# Side-chain replacements in a minibinder against 8-oxo-dGTP diphosphatase

The target was an 8-oxo-dGTP diphosphatase from Actinomycetes, or possibly one domain of it. Its site combined loops rich in charged and aromatic residues with adjoining strands and helices.

Target sequence: MTMSDNTHIITVVGAAIVSDGRVLCARRGAGRHLDGYWEFPGGKVEDGESQRQALRREIREELRCEITVGPLLRTSVQAYDFATISLSVFLCHLSEGSPTLTEHRTLLWLTPDEMRGLDWAPADREAAKLIITGSVSVTESDMNHPESPTTASVEDVRTTLARKEVPR

Starting minibinder, 72 residues: SPYEGETEEERHRRERLELARYMYPILERYGGPEAVKLLEAAIENPELMLEAYELYQEMKKRSYKLARAEQQ

The predicted pose of the binder on its target:
Amino acid sequence: MTMSDNTHIITVVGAAIVSDGRVLCARRGAGRHLDGYWEFPGGKVEDGESQRQALRREIREELRCEITVGPLLRTSVQAYDFATISLSVFLCHLSEGSPTLTEHRTLLWLTPDEMRGLDWAPADREAAKLIITGSVSVTESDMNHPESPTTASVEDVRTTLARKEVPR
Amino acid sequence: SPYEGETEEERHRRERLELARYMYPILERYGGPEAVKLLEAAIENPELMLEAYELYQEMKKRSYKLARAEQQ
Repeated sequence: MTMSDNTHIITVVGAAIVSDGRVLCARRGAGRHLDGYWEFPGGKVEDGESQRQALRREIREELRCEITVGPLLRTSVQAYDFATISLSVFLCHLSEGSPTLTEHRTLLWLTPDEMRGLDWAPADREAAKLIITGSVSVTESDMNHPESPTTASVEDVRTTLARKEVPR
Repeated sequence: SPYEGETEEERHRRERLELARYMYPILERYGGPEAVKLLEAAIENPELMLEAYELYQEMKKRSYKLARAEQQ
């Protein structure tokens, strides 16, 4: 019997939370693991929830703030041999409060150009690419902006990242 | 497969390794040595990866509660 049957689907959601042309990016790490992947915050959809309900719940639990969930950016389907994992990433805006660091090692507000240098988790790469390349606008006007900001130098990125770090 | 010469089984294993790297920090920190052993076995035995992934989700939920309590 083969193990290629992947009818078991696990639905996961993530939030690309935008503010002032920047996107909240999160990196996990357990103490001694500083090289974890970057991701959009979120989690698994539980029974009885819509995707949007799950996303608001996850952000309250994970970041202790409220969001308005906007349009779907991208659904990325990872068809593993044990199951199918479906990640849907939504554009979101803060509606109340500010993100607070809880489990993630680092939270950063980054422009699309600044996102380019991060090691994104495999499931998050497609949504991140849409933002990085300017295929999806993160400005507040109408999300239809055709161009990304120009690439900054490495030194400029480090200085900007230090200023944008979310307080613990 | 994006890797020339890679068999289908090799591709599946590589994909499980990438997922394992993603889950490892949470499982190590909150699930301890037994969770890490399960994850390592799941890389080689795809039947165990669903169990490892479910454990990861449970530990992730617990991590939010523990991090919140530590900040108070």

All structures and binding changes described here were predicted by a computational model, and none was observed experimentally.

The starting binder met the target through helices 1 and 3. On helix 1, L19 lay against target Y80 and F82, R16 paired with target D81, and Y22 hydrogen-bonded to target R28 and E39. Helix 3 ran from target F82 past I10 and K44 toward R64. Each mutant was made from the best design so far, called the parent sequence, and compared with it.

## E44D and A69L

Predicted binding affinity following E44D and A69L turned out higher. The first replacement shortened an acidic side chain on helix 2, and the second added hydrophobic bulk to helix 3. Neither position held a lasting contact with the target before or after, so the contacts did not explain the gain. Both replacements were carried forward.

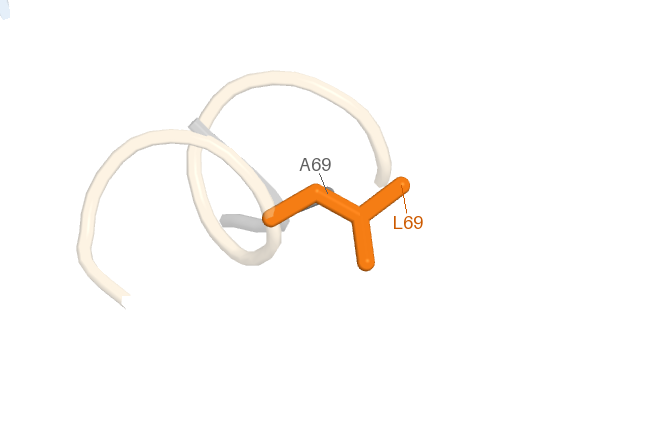
A69L, with the old side chain in gray and the new one in orange; target residues, blue in close-ups, were too distant to be drawn here. Each close-up shows one of several predicted models, with close polar atoms joined by dashes; some don't hold up in repeat predictions, and the text doesn't count them.

## E15Q

The computed affinity conferred by E15Q exceeded that of the parent sequence. This helix 1 residue rested against target Y80 in either form, so the replacement removed a charge while preserving shape. A neutral amide may have suited the neighborhood of acidic target D81 better. The gain came even though binder E18 lost a salt bridge to target R125, and binder R21 and R29 lost hydrogen bonds to target Y37 and H104. Q15 was kept.

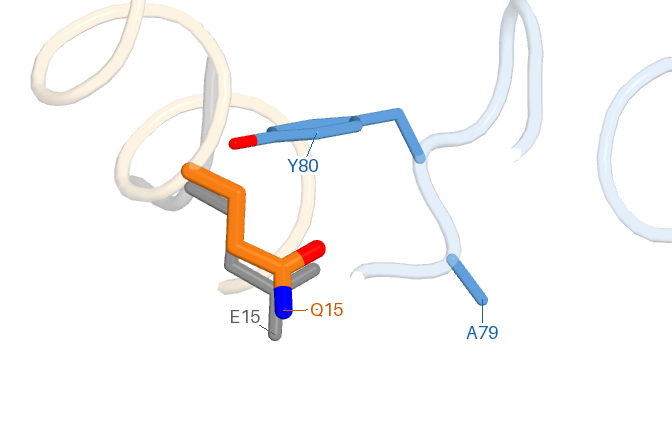
E15Q beside target A79 and Y80.

## E18F and Y53L

Versus the parent sequence, the E18F/Y53L mutant was predicted to be a far weaker binder. Binder E18 on helix 1 had touched target P122, while Y53 on helix 3 had covered target I10 and I85. The mutant could not be placed reliably, leaving its contacts unknown. Phenylalanine may have crowded the first site, or leucine may have underfilled the second. The pair was dropped.

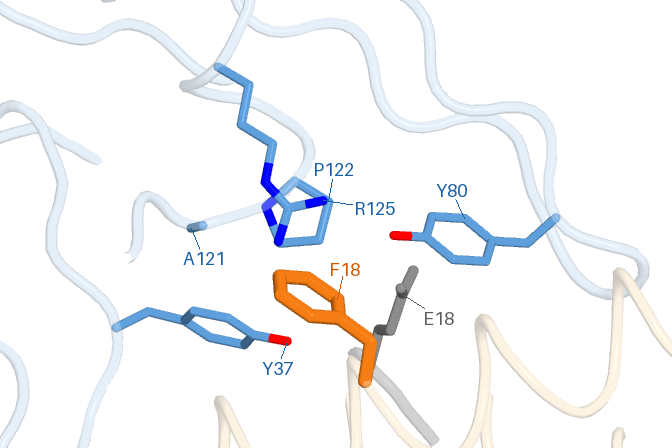
E18F laid onto the parent's pose, among target Y37, Y80, A121, P122 and R125.

## E40K and Y56V

Modelled affinity following E40K and Y56V came out lower. Position 40 on helix 2 had no persistent target contact with either charge. Binder Y56 on helix 3 had leaned on target R28 and hydrogen-bonded to it, and the short valine did neither. That loss was a plausible cause, although the replacements were not tested separately. New salt bridges from binder E18 and E54 to target R125 and K44 did not compensate, and the parent sequence stood.

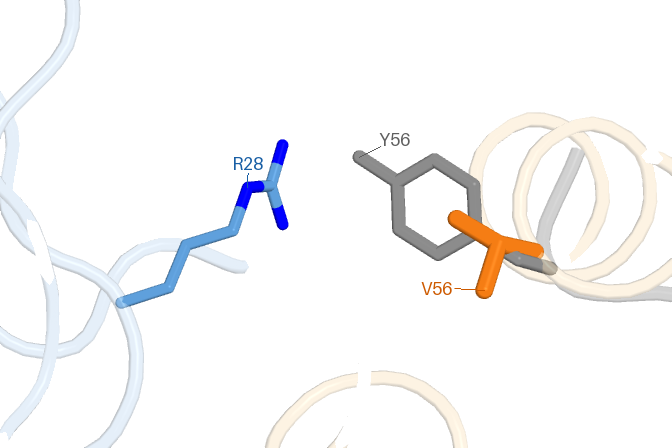
Y56V next to target R28.

## R16S

The predicted affinity conferred by R16S trailed that of the parent sequence. Arginine had reached from helix 1 to form a salt bridge with target D81, whereas the small, neutral serine found no stable partner. Binder H12 gained a hydrogen bond to D81, but this apparently could not stand in for the charge pair. R16 was retained.

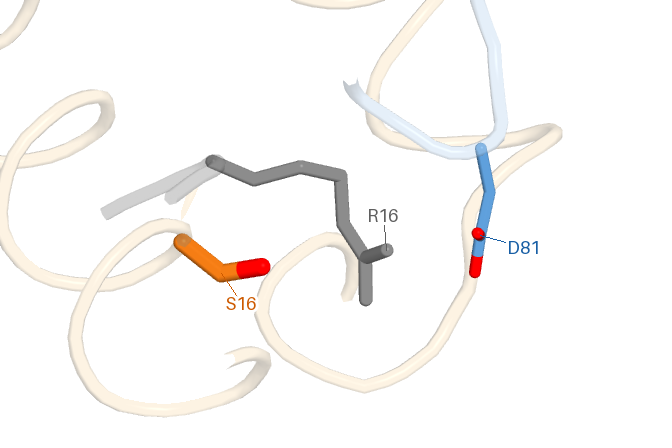
R16S next to target D81.

## L19H

Against the parent sequence, the L19H mutant was expected to bind far more weakly. Leucine on helix 1 had nestled among target Y80, F82 and I85. Histidine still met the aromatic rings but no longer touched I85. A flat, polar imidazole is costly to bury without hydrogen-bond partners, which probably made it a poor match for this hydrophobic patch. L19 stayed.

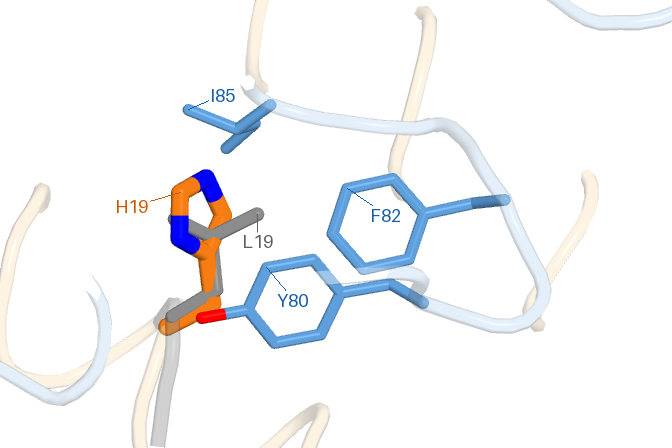
L19H among target Y80, F82 and I85.

## Y56E and Q71N

Computed affinity following Y56E and Q71N turned out higher. At binder position 56, a salt bridge to target R28 took the place of tyrosine's hydrogen bond and packing. Near the end of helix 3, Q71 had only grazed target R64 and L101, and N71 similarly grazed R64 and T100. Elsewhere, binder R21 regained its hydrogen bond to target Y37, and binder Y30 settled against target H104. The new charge pair seemed the likelier contributor, though it was not isolated. Both replacements entered the parent sequence.

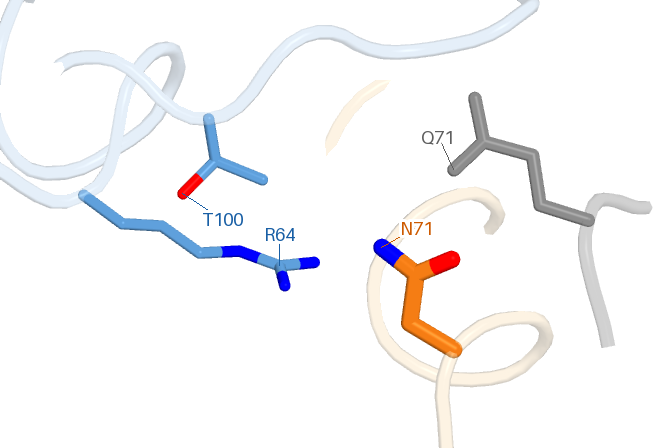
Q71N near target R64 and T100, with the old binder laid onto the new pose.

## Q15E and E56Y

The modelled affinity conferred by Q15E and E56Y fell far below that of the parent sequence. Both replacements restored starting residues. Binder E15 still lay against target Y80, but Y56 only brushed target R28 where glutamate had formed a salt bridge. The backbone of binder Y22 also lost its hydrogen bond to R28. The result fitted the earlier preference for a neutral residue at 15 and suggested a cost for loosening the hold on R28. Neither reversion was kept.

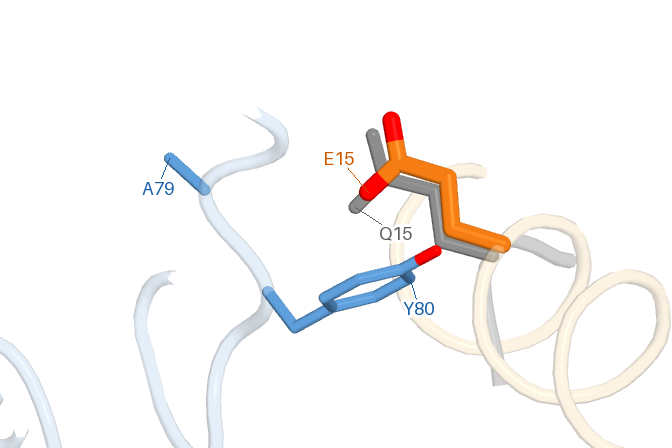
Q15E beside target A79 and Y80.

## E8N and E70Y

Versus the parent sequence, the E8N/E70Y mutant was predicted to bind about equally well. Binder E8 on helix 1 had made only glancing contact with target M1, and E70 on helix 3 had sat near the like charge of target E103. Neither new residue engaged the target consistently. Removing a possible repulsion thus brought no net benefit in this pairing, and the parent sequence was left unchanged.

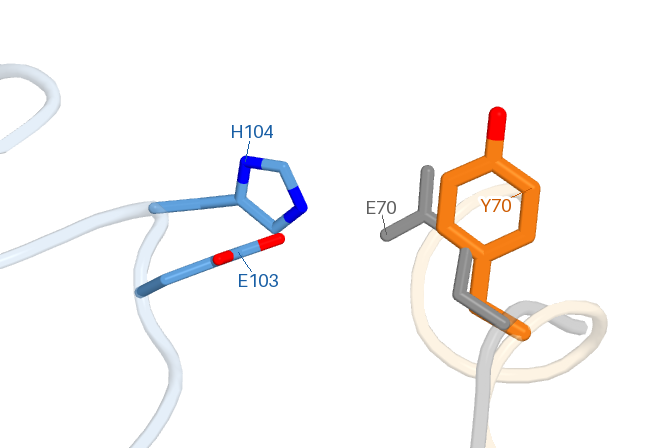
E70Y near target E103 and H104.

## E56D and Q57F

Predicted affinity following E56D and Q57F came out higher. Aspartate preserved the salt bridge to target R28 with a shorter side chain. Next to it on helix 3, Q57 had scarcely reached target K44, whereas F57 lay against both K44 and I10. An aromatic ring can cover an isoleucine together with the aliphatic stem of a lysine, so added hydrophobic packing was a reasonable explanation. Binder E54 also gained a salt bridge to target K44, while binder R21 lost a hydrogen bond to the target D35 backbone. Both replacements were carried forward.

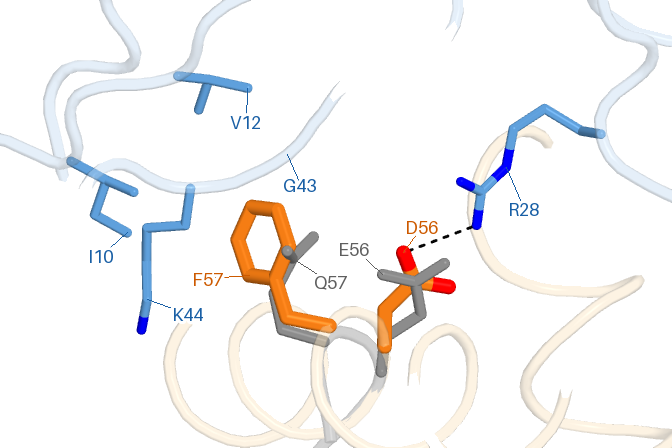
Q57F and E56D with target I10, V12, R28, G43 and K44.

## R16E and E70V

The computed affinity conferred by R16E and E70V trailed that of the parent sequence by a wide margin. Binder R16 had paired with target D81, and E70 had hydrogen-bonded to target H104 while lying near E103. No trustworthy pose emerged for the mutant. Reversing the charge at 16 probably turned attraction into repulsion, consistent with R16S, but valine's inability to form a side-chain hydrogen bond could also have mattered. Both were discarded.

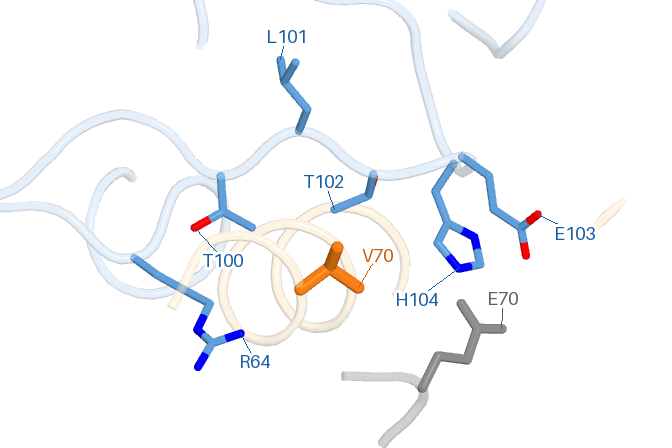
E70V laid onto the parent's pose, near target R64, T102, E103 and H104.

## Q15E and D56Y

Compared with the parent sequence, the Q15E/D56Y mutant was modelled as the weaker binder. Binder E15 kept the contact with target Y80. Y56 lay along target R28 and hydrogen-bonded to it, but the salt bridge was gone. Binder Y22 again lost its backbone hydrogen bond to R28, and binder F57 slipped off target I10. Even a well-engaged tyrosine may have served less well than an acid, although Q15E could have accounted for the decline. Q15 and D56 were retained.

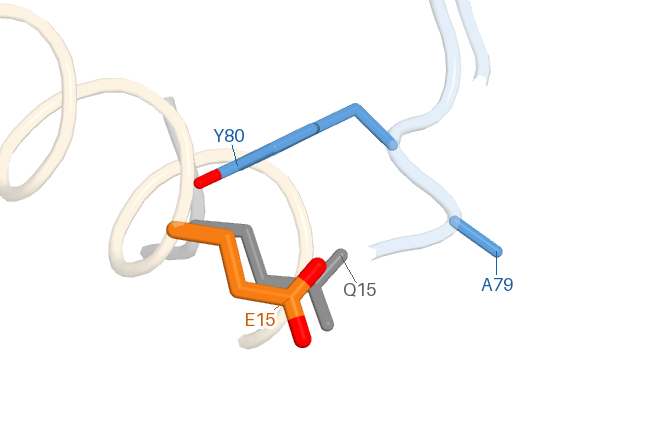
Q15E with target A79 and Y80.

## I26Q and R29K

Predicted affinity following I26Q and R29K turned out essentially unchanged. On helix 1, glutamine rested against target R28 as isoleucine had. Binder R29 had hydrogen-bonded to the backbone of target E103, whereas K29 lay against target A30. These positions appeared to tolerate some change in chemistry, but the mutant was not adopted.

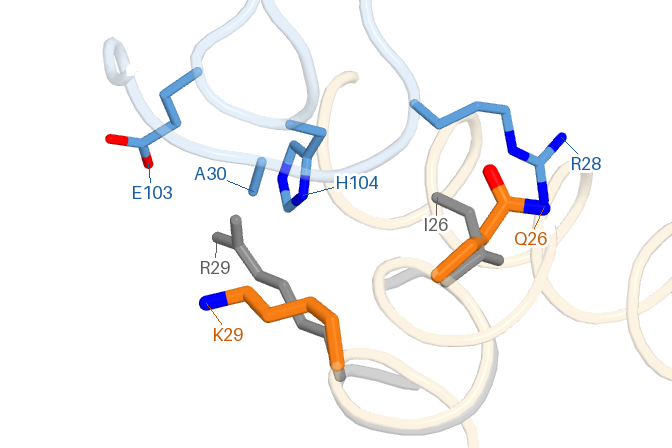
R29K and I26Q with target R28, A30, E103 and H104.

## Q15A and P25Y

The expected affinity conferred by Q15A and P25Y fell far short of that of the parent sequence. On helix 1, Q15 had contacted target Y80 and P25 had contacted target R28. The mutant's placement was too uncertain to assign new contacts. Alanine may have given up useful packing, or tyrosine may have been too large for the space proline occupied. Neither was kept.

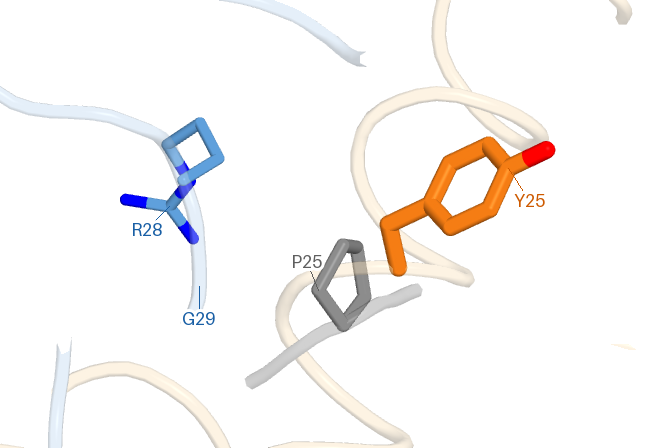
P25Y laid onto the parent's pose, beside target R28 and G29.

## F57L

Versus the parent sequence, the F57L mutant was predicted to be the weaker binder. Leucine kept the contact with target K44 but did not reach I10, and binder Y30 lost its hold on target H104. This single replacement suggested that hydrophobicity alone was insufficient at 57, and that the ring's reach across both strand residues mattered. F57 stayed.

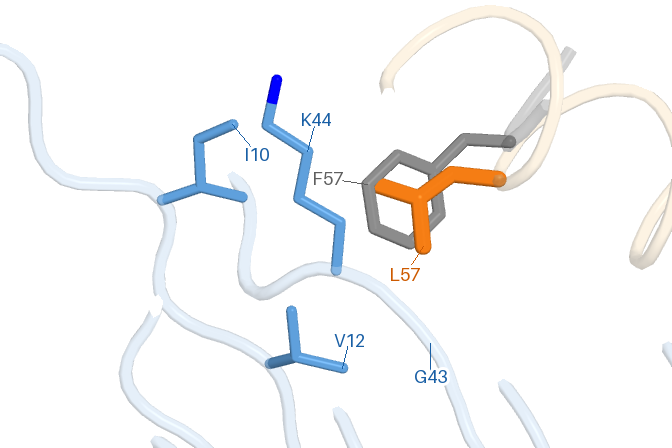
F57L with target I10, V12, G43 and K44.

## L19F and M49E

Modelled affinity following L19F and M49E turned out far lower. Binder L19 had fitted against target Y80 and F82, and M49 had met F82 from helix 3. No dependable complex was obtained for the mutant. A larger ring may have overfilled the patch, or a carboxylate may have been costly to bury beside it, and these effects could not be separated. The pair was rejected.

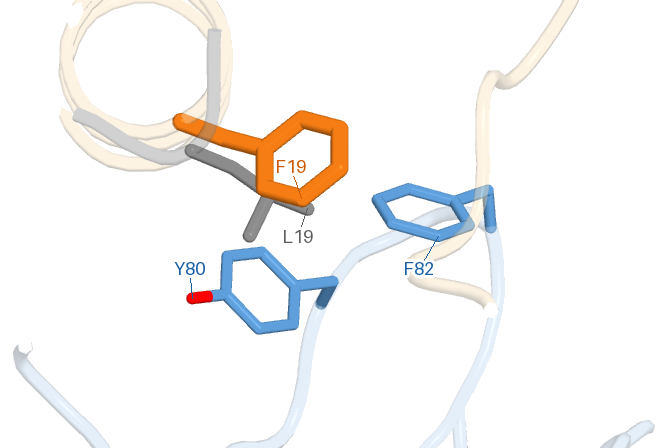
L19F laid onto the parent's pose, beside target Y80 and F82.

## P25D and L66T

The predicted affinity conferred by P25D and L66T lagged far behind that of the parent sequence. Binder P25 had rested on target R28, and L66 on helix 3 had rested on target H104. The mutant had no well-defined binding mode. Both replacements made nonpolar contact residues more polar, and threonine also favors helices less than leucine does, so either could have been responsible. Neither was carried forward.

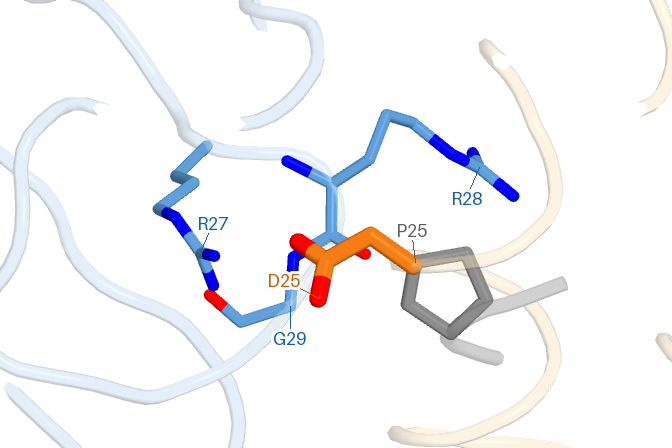
P25D laid onto the parent's pose, near target R27, R28 and G29.

## The final design and the target's preferences

The best design was the one reached with E56D and Q57F. It differed from the start by E15Q, E44D, Y56D, Q57F, A69L and Q71N, and was predicted to bind far better, through a confidently modelled interface.

Final sequence: SPYEGETEEERHRRQRLELARYMYPILERYGGPEAVKLLEAAIDNPELMLEAYELDFEMKKRSYKLARLENQ

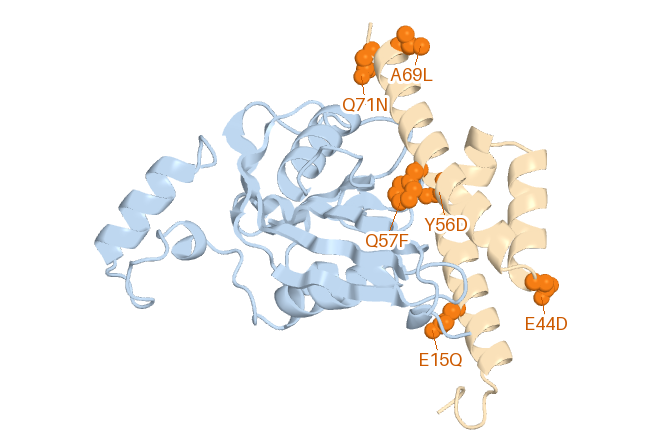
The whole final complex, with the target in pale blue, the binder in pale orange and the side chains that differ from the start as orange spheres.

The predictions favored a close nonpolar fit against target Y80, F82, I85 and I10, supplied by binder L19, M49, L50 and Y53. They preferred leucine to histidine at 19, and phenylalanine to leucine at 57, where the ring spanned target I10 and K44. Beside target Y80 and D81, they favored a neutral glutamine at binder position 15 and a long, positive arginine at 16.

Around target R28, the favored designs combined an acid at binder position 56 with a compact proline at 25 and hydrogen bonds from Y22, which was never varied. Binder positions 8, 26, 29 and 70 accepted at least some change.

The predictions argued against burying polar groups in the hydrophobic patch, placing acids at binder positions 15 or 16, and giving up the salt bridges to target D81 or R28. Replacements at binder positions 18, 25, 49, 53 and 66 also accompanied large predicted losses, although those came only from paired changes.